Scientist: This site on Prp, the ribosomal processing cysteine protease of Bacillota, mixes leucines and a cysteine with charges of both signs. How can an antibody cover the greasy parts while satisfying their polar neighbours?

The target is: MITVKIERNKDNNIIAFWAQGHAEYAPYGEDIICAAISAILQTAVFGLQEYLELKPDVSTDDGWLNCRLQSKLACDQEVKAILETMLVGLKETAKAYSDYIKIEEV

The starting Fv is: VH: QVQLVQSGAEVKKPGASVKVSCKASGYTYKYQFINWMRQAPGQGLEWMGWIYVRDGTTTYADKFQGRVTFTLDTSISTAYMELSRLRSDDTAVYYCARPTGEDWNIDALAIWGQGTLVTVSS VL: DVVMTQSPLSLPVTLGQPASISCRSSQSLRESPDVSTLHWYLQKPGQSPQLLIYEASNRASGVPDRFSGSGSGTDFTLKISRVEAEDVGVYYCMQDLESPYTFGQGTKLEIK

Predicted starting complex, target first:
Amino acid sequence: MITVKIERNKDNNIIAFWAQGHAEYAPYGEDIICAAISAILQTAVFGLQEYLELKPDVSTDDGWLNCRLQSKLACDQEVKAILETMLVGLKETAKAYSDYIKIEEV
Amino acid sequence: QVQLVQSGAEVKKPGASVKVSCKASGYTYKYQFINWMRQAPGQGLEWMGWIYVRDGTTTYADKFQGRVTFTLDTSISTAYMELSRLRSDDTAVYYCARPTGEDWNIDALAIWGQGTLVTVSS
Amino acid sequence: DVVMTQSPLSLPVTLGQPASISCRSSQSLRESPDVSTLHWYLQKPGQSPQLLIYEASNRASGVPDRFSGSGSGTDFTLKISRVEAEDVGVYYCMQDLESPYTFGQGTKLEIK
Repeated sequence: MITVKIERNKDNNIIAFWAQGHAEYAPYGEDIICAAISAILQTAVFGLQEYLELKPDVSTDDGWLNCRLQSKLACDQEVKAILETMLVGLKETAKAYSDYIKIEEV
Repeated sequence: QVQLVQSGAEVKKPGASVKVSCKASGYTYKYQFINWMRQAPGQGLEWMGWIYVRDGTTTYADKFQGRVTFTLDTSISTAYMELSRLRSDDTAVYYCARPTGEDWNIDALAIWGQGTLVTVSS
Repeated sequence: DVVMTQSPLSLPVTLGQPASISCRSSQSLRESPDVSTLHWYLQKPGQSPQLLIYEASNRASGVPDRFSGSGSGTDFTLKISRVEAEDVGVYYCMQDLESPYTFGQGTKLEIK
């Protein structure tokens, strides 16, 4: 089970996200679910870093990407668009693989 | 380096409005929040809200909602705070402040204007 | 609103002696497990506030190392290891986790 965690501020804007666990869908190195989640998360981080030229707090924990923004920056319309699009992609992937992916609001 | 220079002291009558300016000298940081605070004589600090320089998005403390307006003139690097329907208890020193901007992970207000005294008296 | 409570409100200190100021919030200021959005300011007589400590424990640029901050969640402390004459003024804690952002009442530090 892959769990994707989403943290929002009081204005209901995404300020942090990370993933944990393993899908156990296929042998190690062939797991398309892990690859899909990783690509969605990395694309959002690259949008913040490369397109917006922001410096979010990014780390890797247990092979998974962890990302946090300053709470105030989450008000930016382009930041919202990137992160809400990321969440839409995660939710649609979770629908397709509901036995393997869970999305939790923290 | 970066300074915030505010407009001069003002004396107003109850019911009037006041508009305080806050000019940034130096560079303009793209992801900048200008915060406004006030301090009544002999009292502590009170946060009024902020304005996001990039798109003009504002947040106002509920106490001031409907009476305060923050605006920007980016052509002269200046933020404005306008407070309407003034009362005697609006007498205070008004401050603008911002984060450093050189490390956007630091959100704390590192740079403050010199303050603007607004006196409301009949 | 998050209420910030400082103690003491008046702090007379002998030059060269340590000083300690407490700040308590009515709710947790943890933005994340390791980050509390609590800041300390000094307002010297006749001046604007100046940032001393951000996020509970980090010294702002140019602040002497005799100033330190500690605490997390709801209880925070500012310490001055050796008080100097230039440290006189009013100290404020501030939270910027929840709108409206709020300050403590202030602690007036004086040399006795």

Colleague: Every structure here is computed, and every binding effect is a judgement from a model of the interface, not a measurement. Numbering is sequential along each chain. Antibody residues carry VH or VL, and the rest are Prp's.

Scientist: What does the first round, VH Trp104Ile/VL Glu31Phe, do?

Colleague: VH Trp104 lies against Leu54 and Lys55, its backbone hydrogen-bonded to Gln70, while VL Glu31 grazes Arg68 and Ser71. Predicted binding is much stronger, making this the baseline. VH Ile104 loses that bond but adds Leu73. VL Phe31 covers Asp57, Arg68, Leu69 and Gln70, with a backbone bond to Arg68. Lys10 trades a salt bridge with VL Glu98 for a bond to the VL Ser99 backbone. Either edit's new packing could explain the gain.

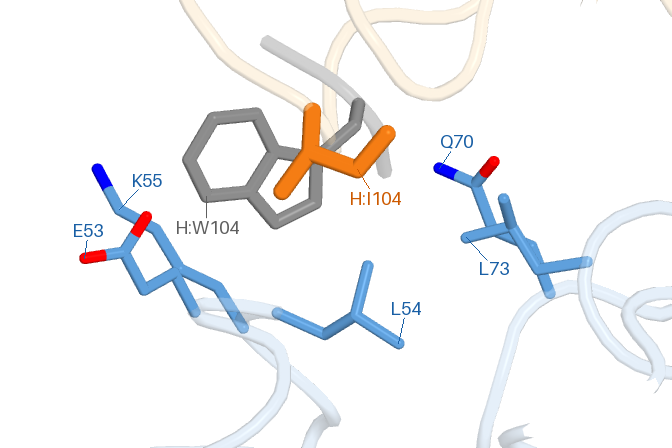
VH Trp104Ile near Leu54, Lys55 and Leu73, with the old side chain gray, the new orange and target residues blue. Here and below, any dashes link polar atoms that lie close in one sampled model; the text follows the consensus of the predictions, so the two can differ.

Scientist: And VH Tyr52Asp/VH Arg54Asn?

Colleague: The tyrosine rests on Cys75 and hydrogen-bonds to Asp76; the arginine forms salt bridges with Asp76 and Glu78. Predicted binding is far weaker. No reliable pose emerges, but removing a positive charge and adding a negative one probably suits this acidic patch poorly.

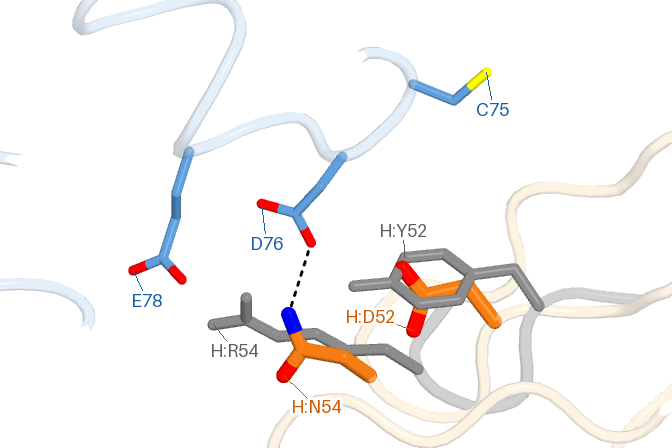
VH Tyr52Asp/VH Arg54Asn with Cys75, Asp76 and Glu78.

Scientist: What about VH Trp50Gln/VL Tyr101Gln?

Colleague: The tryptophan presses against Lys72 and Cys75, and the tyrosine brushes Lys72. The pair greatly weakens predicted binding. The antibody cannot be placed confidently, so lost aromatic packing is only a plausible cause.

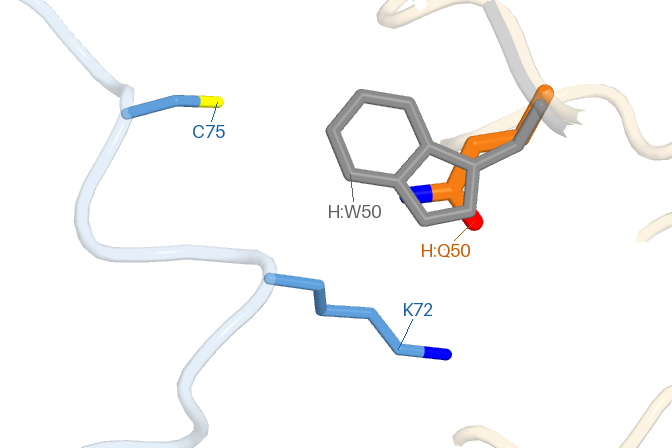
VH Trp50Gln beside Lys72 and Cys75.

Scientist: How does VH Ile104Trp/VH Asp107Ser fare?

Colleague: In CDR-H3, the isoleucine meets Leu54, Lys55 and Leu73, and the aspartate makes a salt bridge with Lys72. Predicted binding is weaker. Tryptophan reaches more of Prp, while serine gives up the bridge. Either the bulk or the lost charge might be responsible.

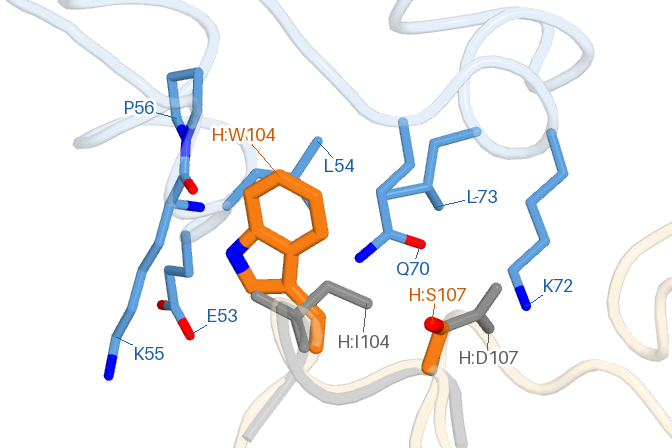
VH Ile104Trp/VH Asp107Ser among Lys55, Gln70, Lys72 and Leu73.

Scientist: And VH Ile104Phe/VH Ile106Gly?

Colleague: VH Ile104 has those same contacts, and VH Ile106 skims Gln70. Binding is predicted to weaken. Phenylalanine only grazes Lys55 and Gln70, and the Lys10 bond goes, although VL Ser32 gains one to Asp57. Lost leucine packing or a floppier loop may be the cost.

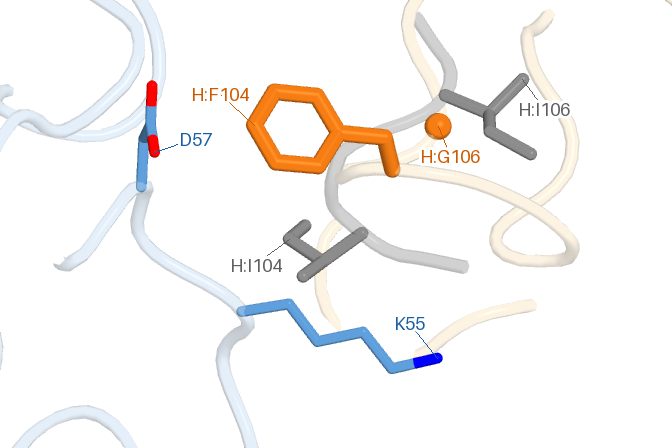
VH Ile104Phe/VH Ile106Gly near Lys55 and Asp57, with the old binder overlaid on the new pose.

Scientist: What happens with VH Phe33Asn/VL Glu98Gln?

Colleague: The phenylalanine sits against Lys72, Leu73 and Cys75, whereas the glutamate hardly reaches Lys10. Predicted binding weakens sharply, with no trustworthy pose. I suspect the missing ring, though the edits aren't separated.

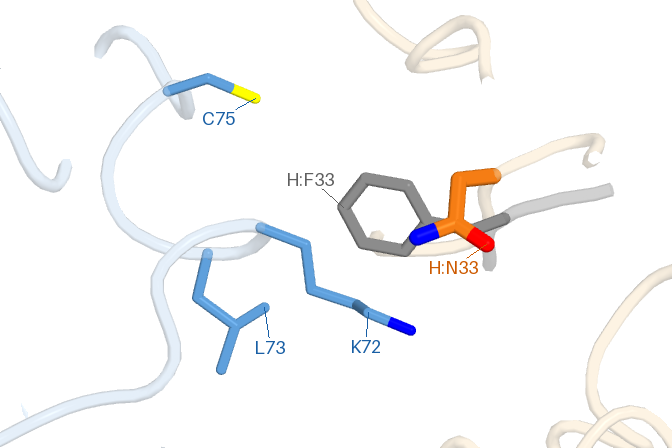
VH Phe33Asn with Lys72, Leu73 and Cys75.

Scientist: And VH Arg54Lys/VL Thr37Phe?

Colleague: The arginine pairs with Asp76 and Glu78; the threonine has no consistent contact. Predicted binding is stronger, and both edits enter the baseline. Lysine keeps both salt bridges and leans on Asp76, while phenylalanine reaches Gln70. Extra packing with the charge preserved probably helps.

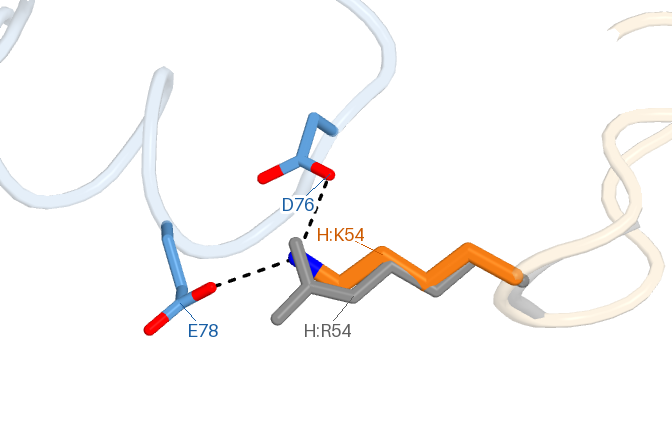
VH Arg54Lys beside Asp76 and Glu78.

Scientist: What of VH Ile104Val/VH Asp107Ser?

Colleague: The isoleucine now contacts Leu54 and Lys55, and the aspartate still bridges to Lys72. This round strengthens predicted binding and becomes the baseline. Valine nestles against Lys55 and Leu73, while serine just brushes Gln70 and Lys72. The bridge is thus dispensable here, hinting that tryptophan is the liability in its earlier pairing with serine, although the baselines differ.

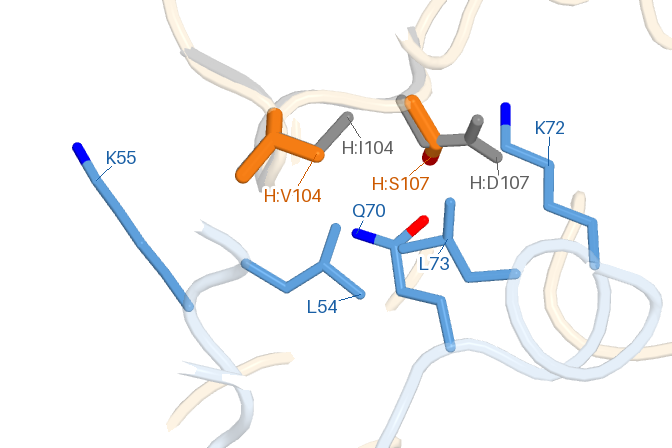
VH Ile104Val/VH Asp107Ser with Lys55, Gln70, Lys72 and Leu73.

Scientist: How about VH Lys30Val/VH Ser107Glu?

Colleague: Both old contacts are light, lysine with Leu52 and serine with Gln70 and Lys72. Predicted binding is much weaker. Valine finds no lasting partner, while glutamate lies against Gln70 and forms a salt bridge with Lys72. These contacts don't explain so large a loss.

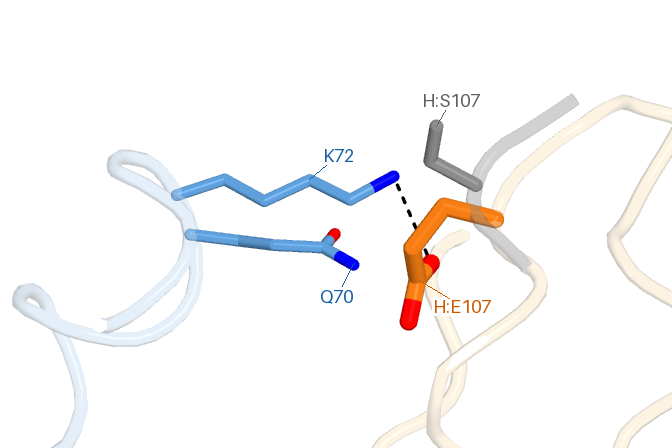
VH Ser107Glu beside Gln70 and Lys72.

Scientist: And VH Val104Phe/VH Ile106Lys?

Colleague: The valine touches Lys55 and Leu73; the isoleucine skims Gln70. The prediction is far weaker binding. Phenylalanine adds Pro56, Leu69 and a backbone bond to Gln70, while lysine finds no acidic partner on Prp. Crowding or an unpaired charge may outweigh the added contact.

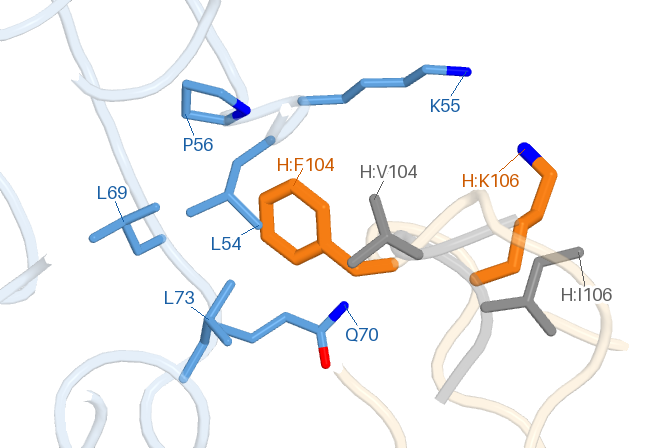
VH Val104Phe/VH Ile106Lys among Lys55, Pro56, Leu69, Gln70 and Leu73.

Scientist: What does VH Val104Trp/VL Phe31Trp do?

Colleague: The valine sits as before, and the phenylalanine spans Asp57 and Arg68 through Gln70. Predicted binding comes out weaker. VL Trp31 keeps that footprint, but VH Trp104 shifts to Glu53 and Leu54, and the Lys10 bond disappears. Bulk at VH 104 is again a suspect.

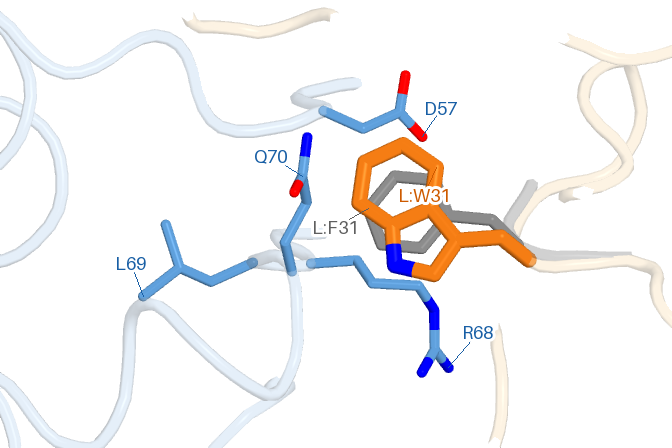
VL Phe31Trp with Asp57, Arg68, Leu69 and Gln70.

Scientist: And VH Tyr52Pro/VH Asn105Val?

Colleague: The tyrosine engages Cys75 and Asp76. The asparagine hydrogen-bonds to the Lys55 backbone and, through its own backbone, to Gln70. Predicted binding weakens greatly. Proline loses steady contact, and valine merely rests on Lys55. VH Phe33 and VH Trp50 leave Cys75, and VH Tyr31 switches its bond from Leu52 to Glu78, suggesting that the interface slips.

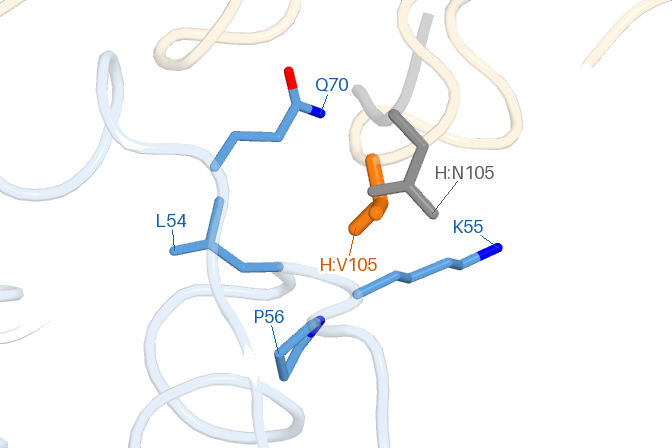
VH Asn105Val near Leu54, Lys55, Pro56 and Gln70.

Scientist: What about VH Tyr29Phe/VL Phe37Lys?

Colleague: The tyrosine has no stable contact, and the phenylalanine lies on Gln70. Weaker binding is predicted. VH Phe29 stays unengaged, and VL Lys37 hydrogen-bonds to Gln70. Despite contacts gained elsewhere, that exposed bond may be worth less than the ring's packing.

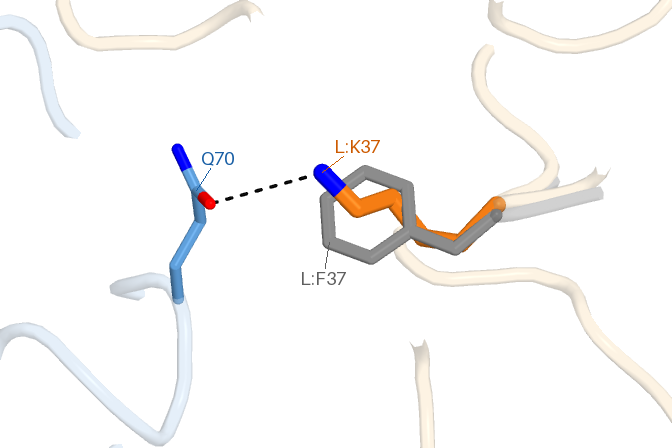
VL Phe37Lys beside Gln70.

Scientist: And VH Asn105Val/VL Ser32Asp?

Colleague: The asparagine bonds to Lys55 and Gln70, while the serine grazes Asp57. Predicted binding is far weaker. Valine keeps the Gln70 bond and meets Asp57, which VL Phe31 leaves, and aspartate pairs with Arg68. Valine's side chain cannot hydrogen-bond to the Lys55 backbone, a likely cost in both rounds containing it.

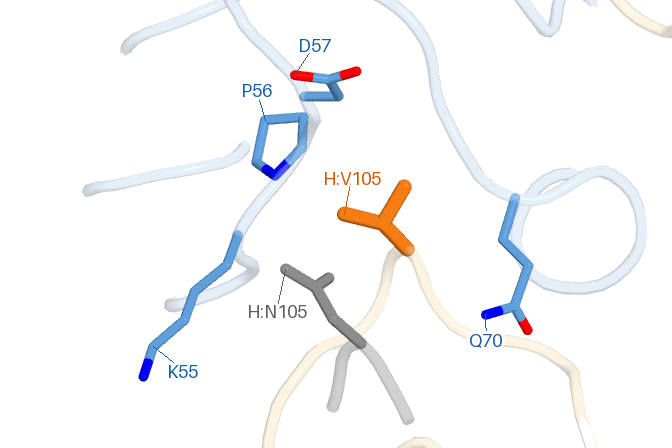
VH Asn105Val with Lys55, Pro56, Asp57 and Gln70.

Scientist: How does VH Phe33Lys/VH Asn105Trp turn out?

Colleague: The phenylalanine covers Lys72, Leu73 and Cys75, and the asparagine links Lys55 and Gln70. Binding is expected to be much weaker. The pose is uncertain, but repulsion from Lys72 and an oversized ring are both plausible causes.

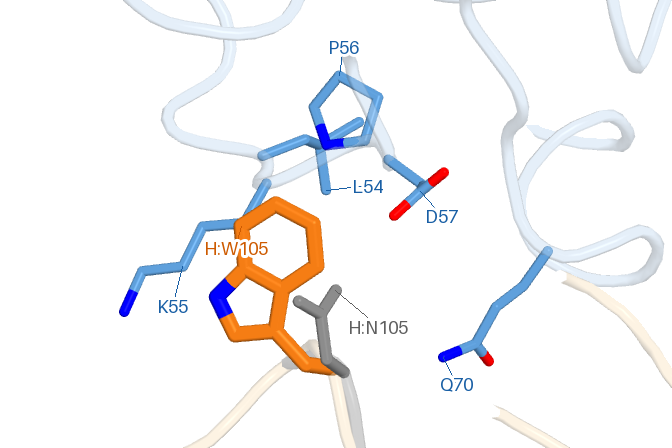
VH Asn105Trp near Lys55, Asp57 and Gln70, with the variant overlaid on the earlier design's pose.

Scientist: And VH Tyr52Phe/VH Thr57Val?

Colleague: Both old residues contact Cys75, and the tyrosine hydrogen-bonds to Asp76. Predicted binding becomes far weaker. Phenylalanine retains the packing without the bond, and valine scarcely reaches Cys75. Each edit removes a hydroxyl, and either loss could matter.

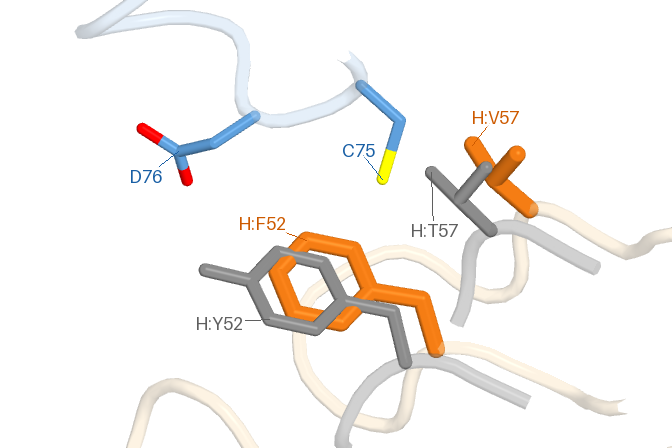
VH Tyr52Phe/VH Thr57Val beside Cys75 and Asp76.

Scientist: Which design ranks highest overall?

Colleague: The one carrying VH Arg54Lys/VH Trp104Val/VH Asp107Ser/VL Glu31Phe/VL Thr37Phe. Its interface is confidently modelled, and predicted binding is much stronger than at the start.

Its sequence is: VH: QVQLVQSGAEVKKPGASVKVSCKASGYTYKYQFINWMRQAPGQGLEWMGWIYVKDGTTTYADKFQGRVTFTLDTSISTAYMELSRLRSDDTAVYYCARPTGEDVNISALAIWGQGTLVTVSS VL: DVVMTQSPLSLPVTLGQPASISCRSSQSLRFSPDVSFLHWYLQKPGQSPQLLIYEASNRASGVPDRFSGSGSGTDFTLKISRVEAEDVGVYYCMQDLESPYTFGQGTKLEIK

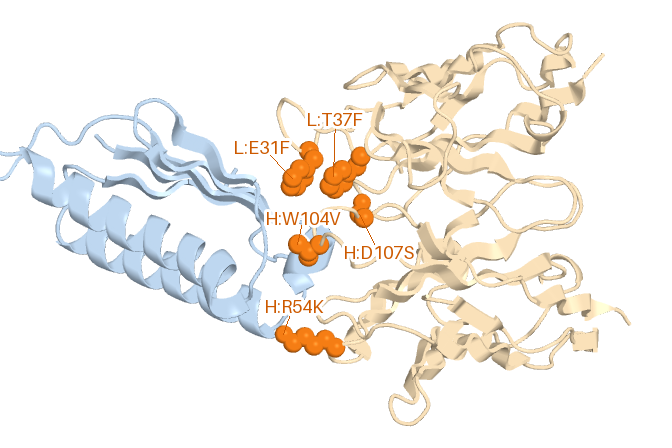
The whole complex, with Prp pale blue, the antibody pale orange and side chains differing from the start as orange spheres.

Scientist: So what does this target want from a binder?

Colleague: Paired edits leave individual credit uncertain, but the predictions favor aromatics at VH 33 and VH 50 around Lys72 and Cys75, tyrosine at VH 52 with threonine at VH 57, and a positive charge at VH 54 facing Asp76 and Glu78. In CDR-H3 they prefer compact, nonpolar valine at VH 104, asparagine at VH 105 for the Lys55 backbone, and small serine at VH 107. Phenylalanines at VL 31 and VL 37 cover the stretch from Arg68 to Gln70.

They disfavor large rings at VH 104, polar replacements for the packing aromatics, and losing the hydrogen bonds of VH 52 and VH 105. An added salt bridge or a broader footprint does not by itself ensure stronger predicted binding.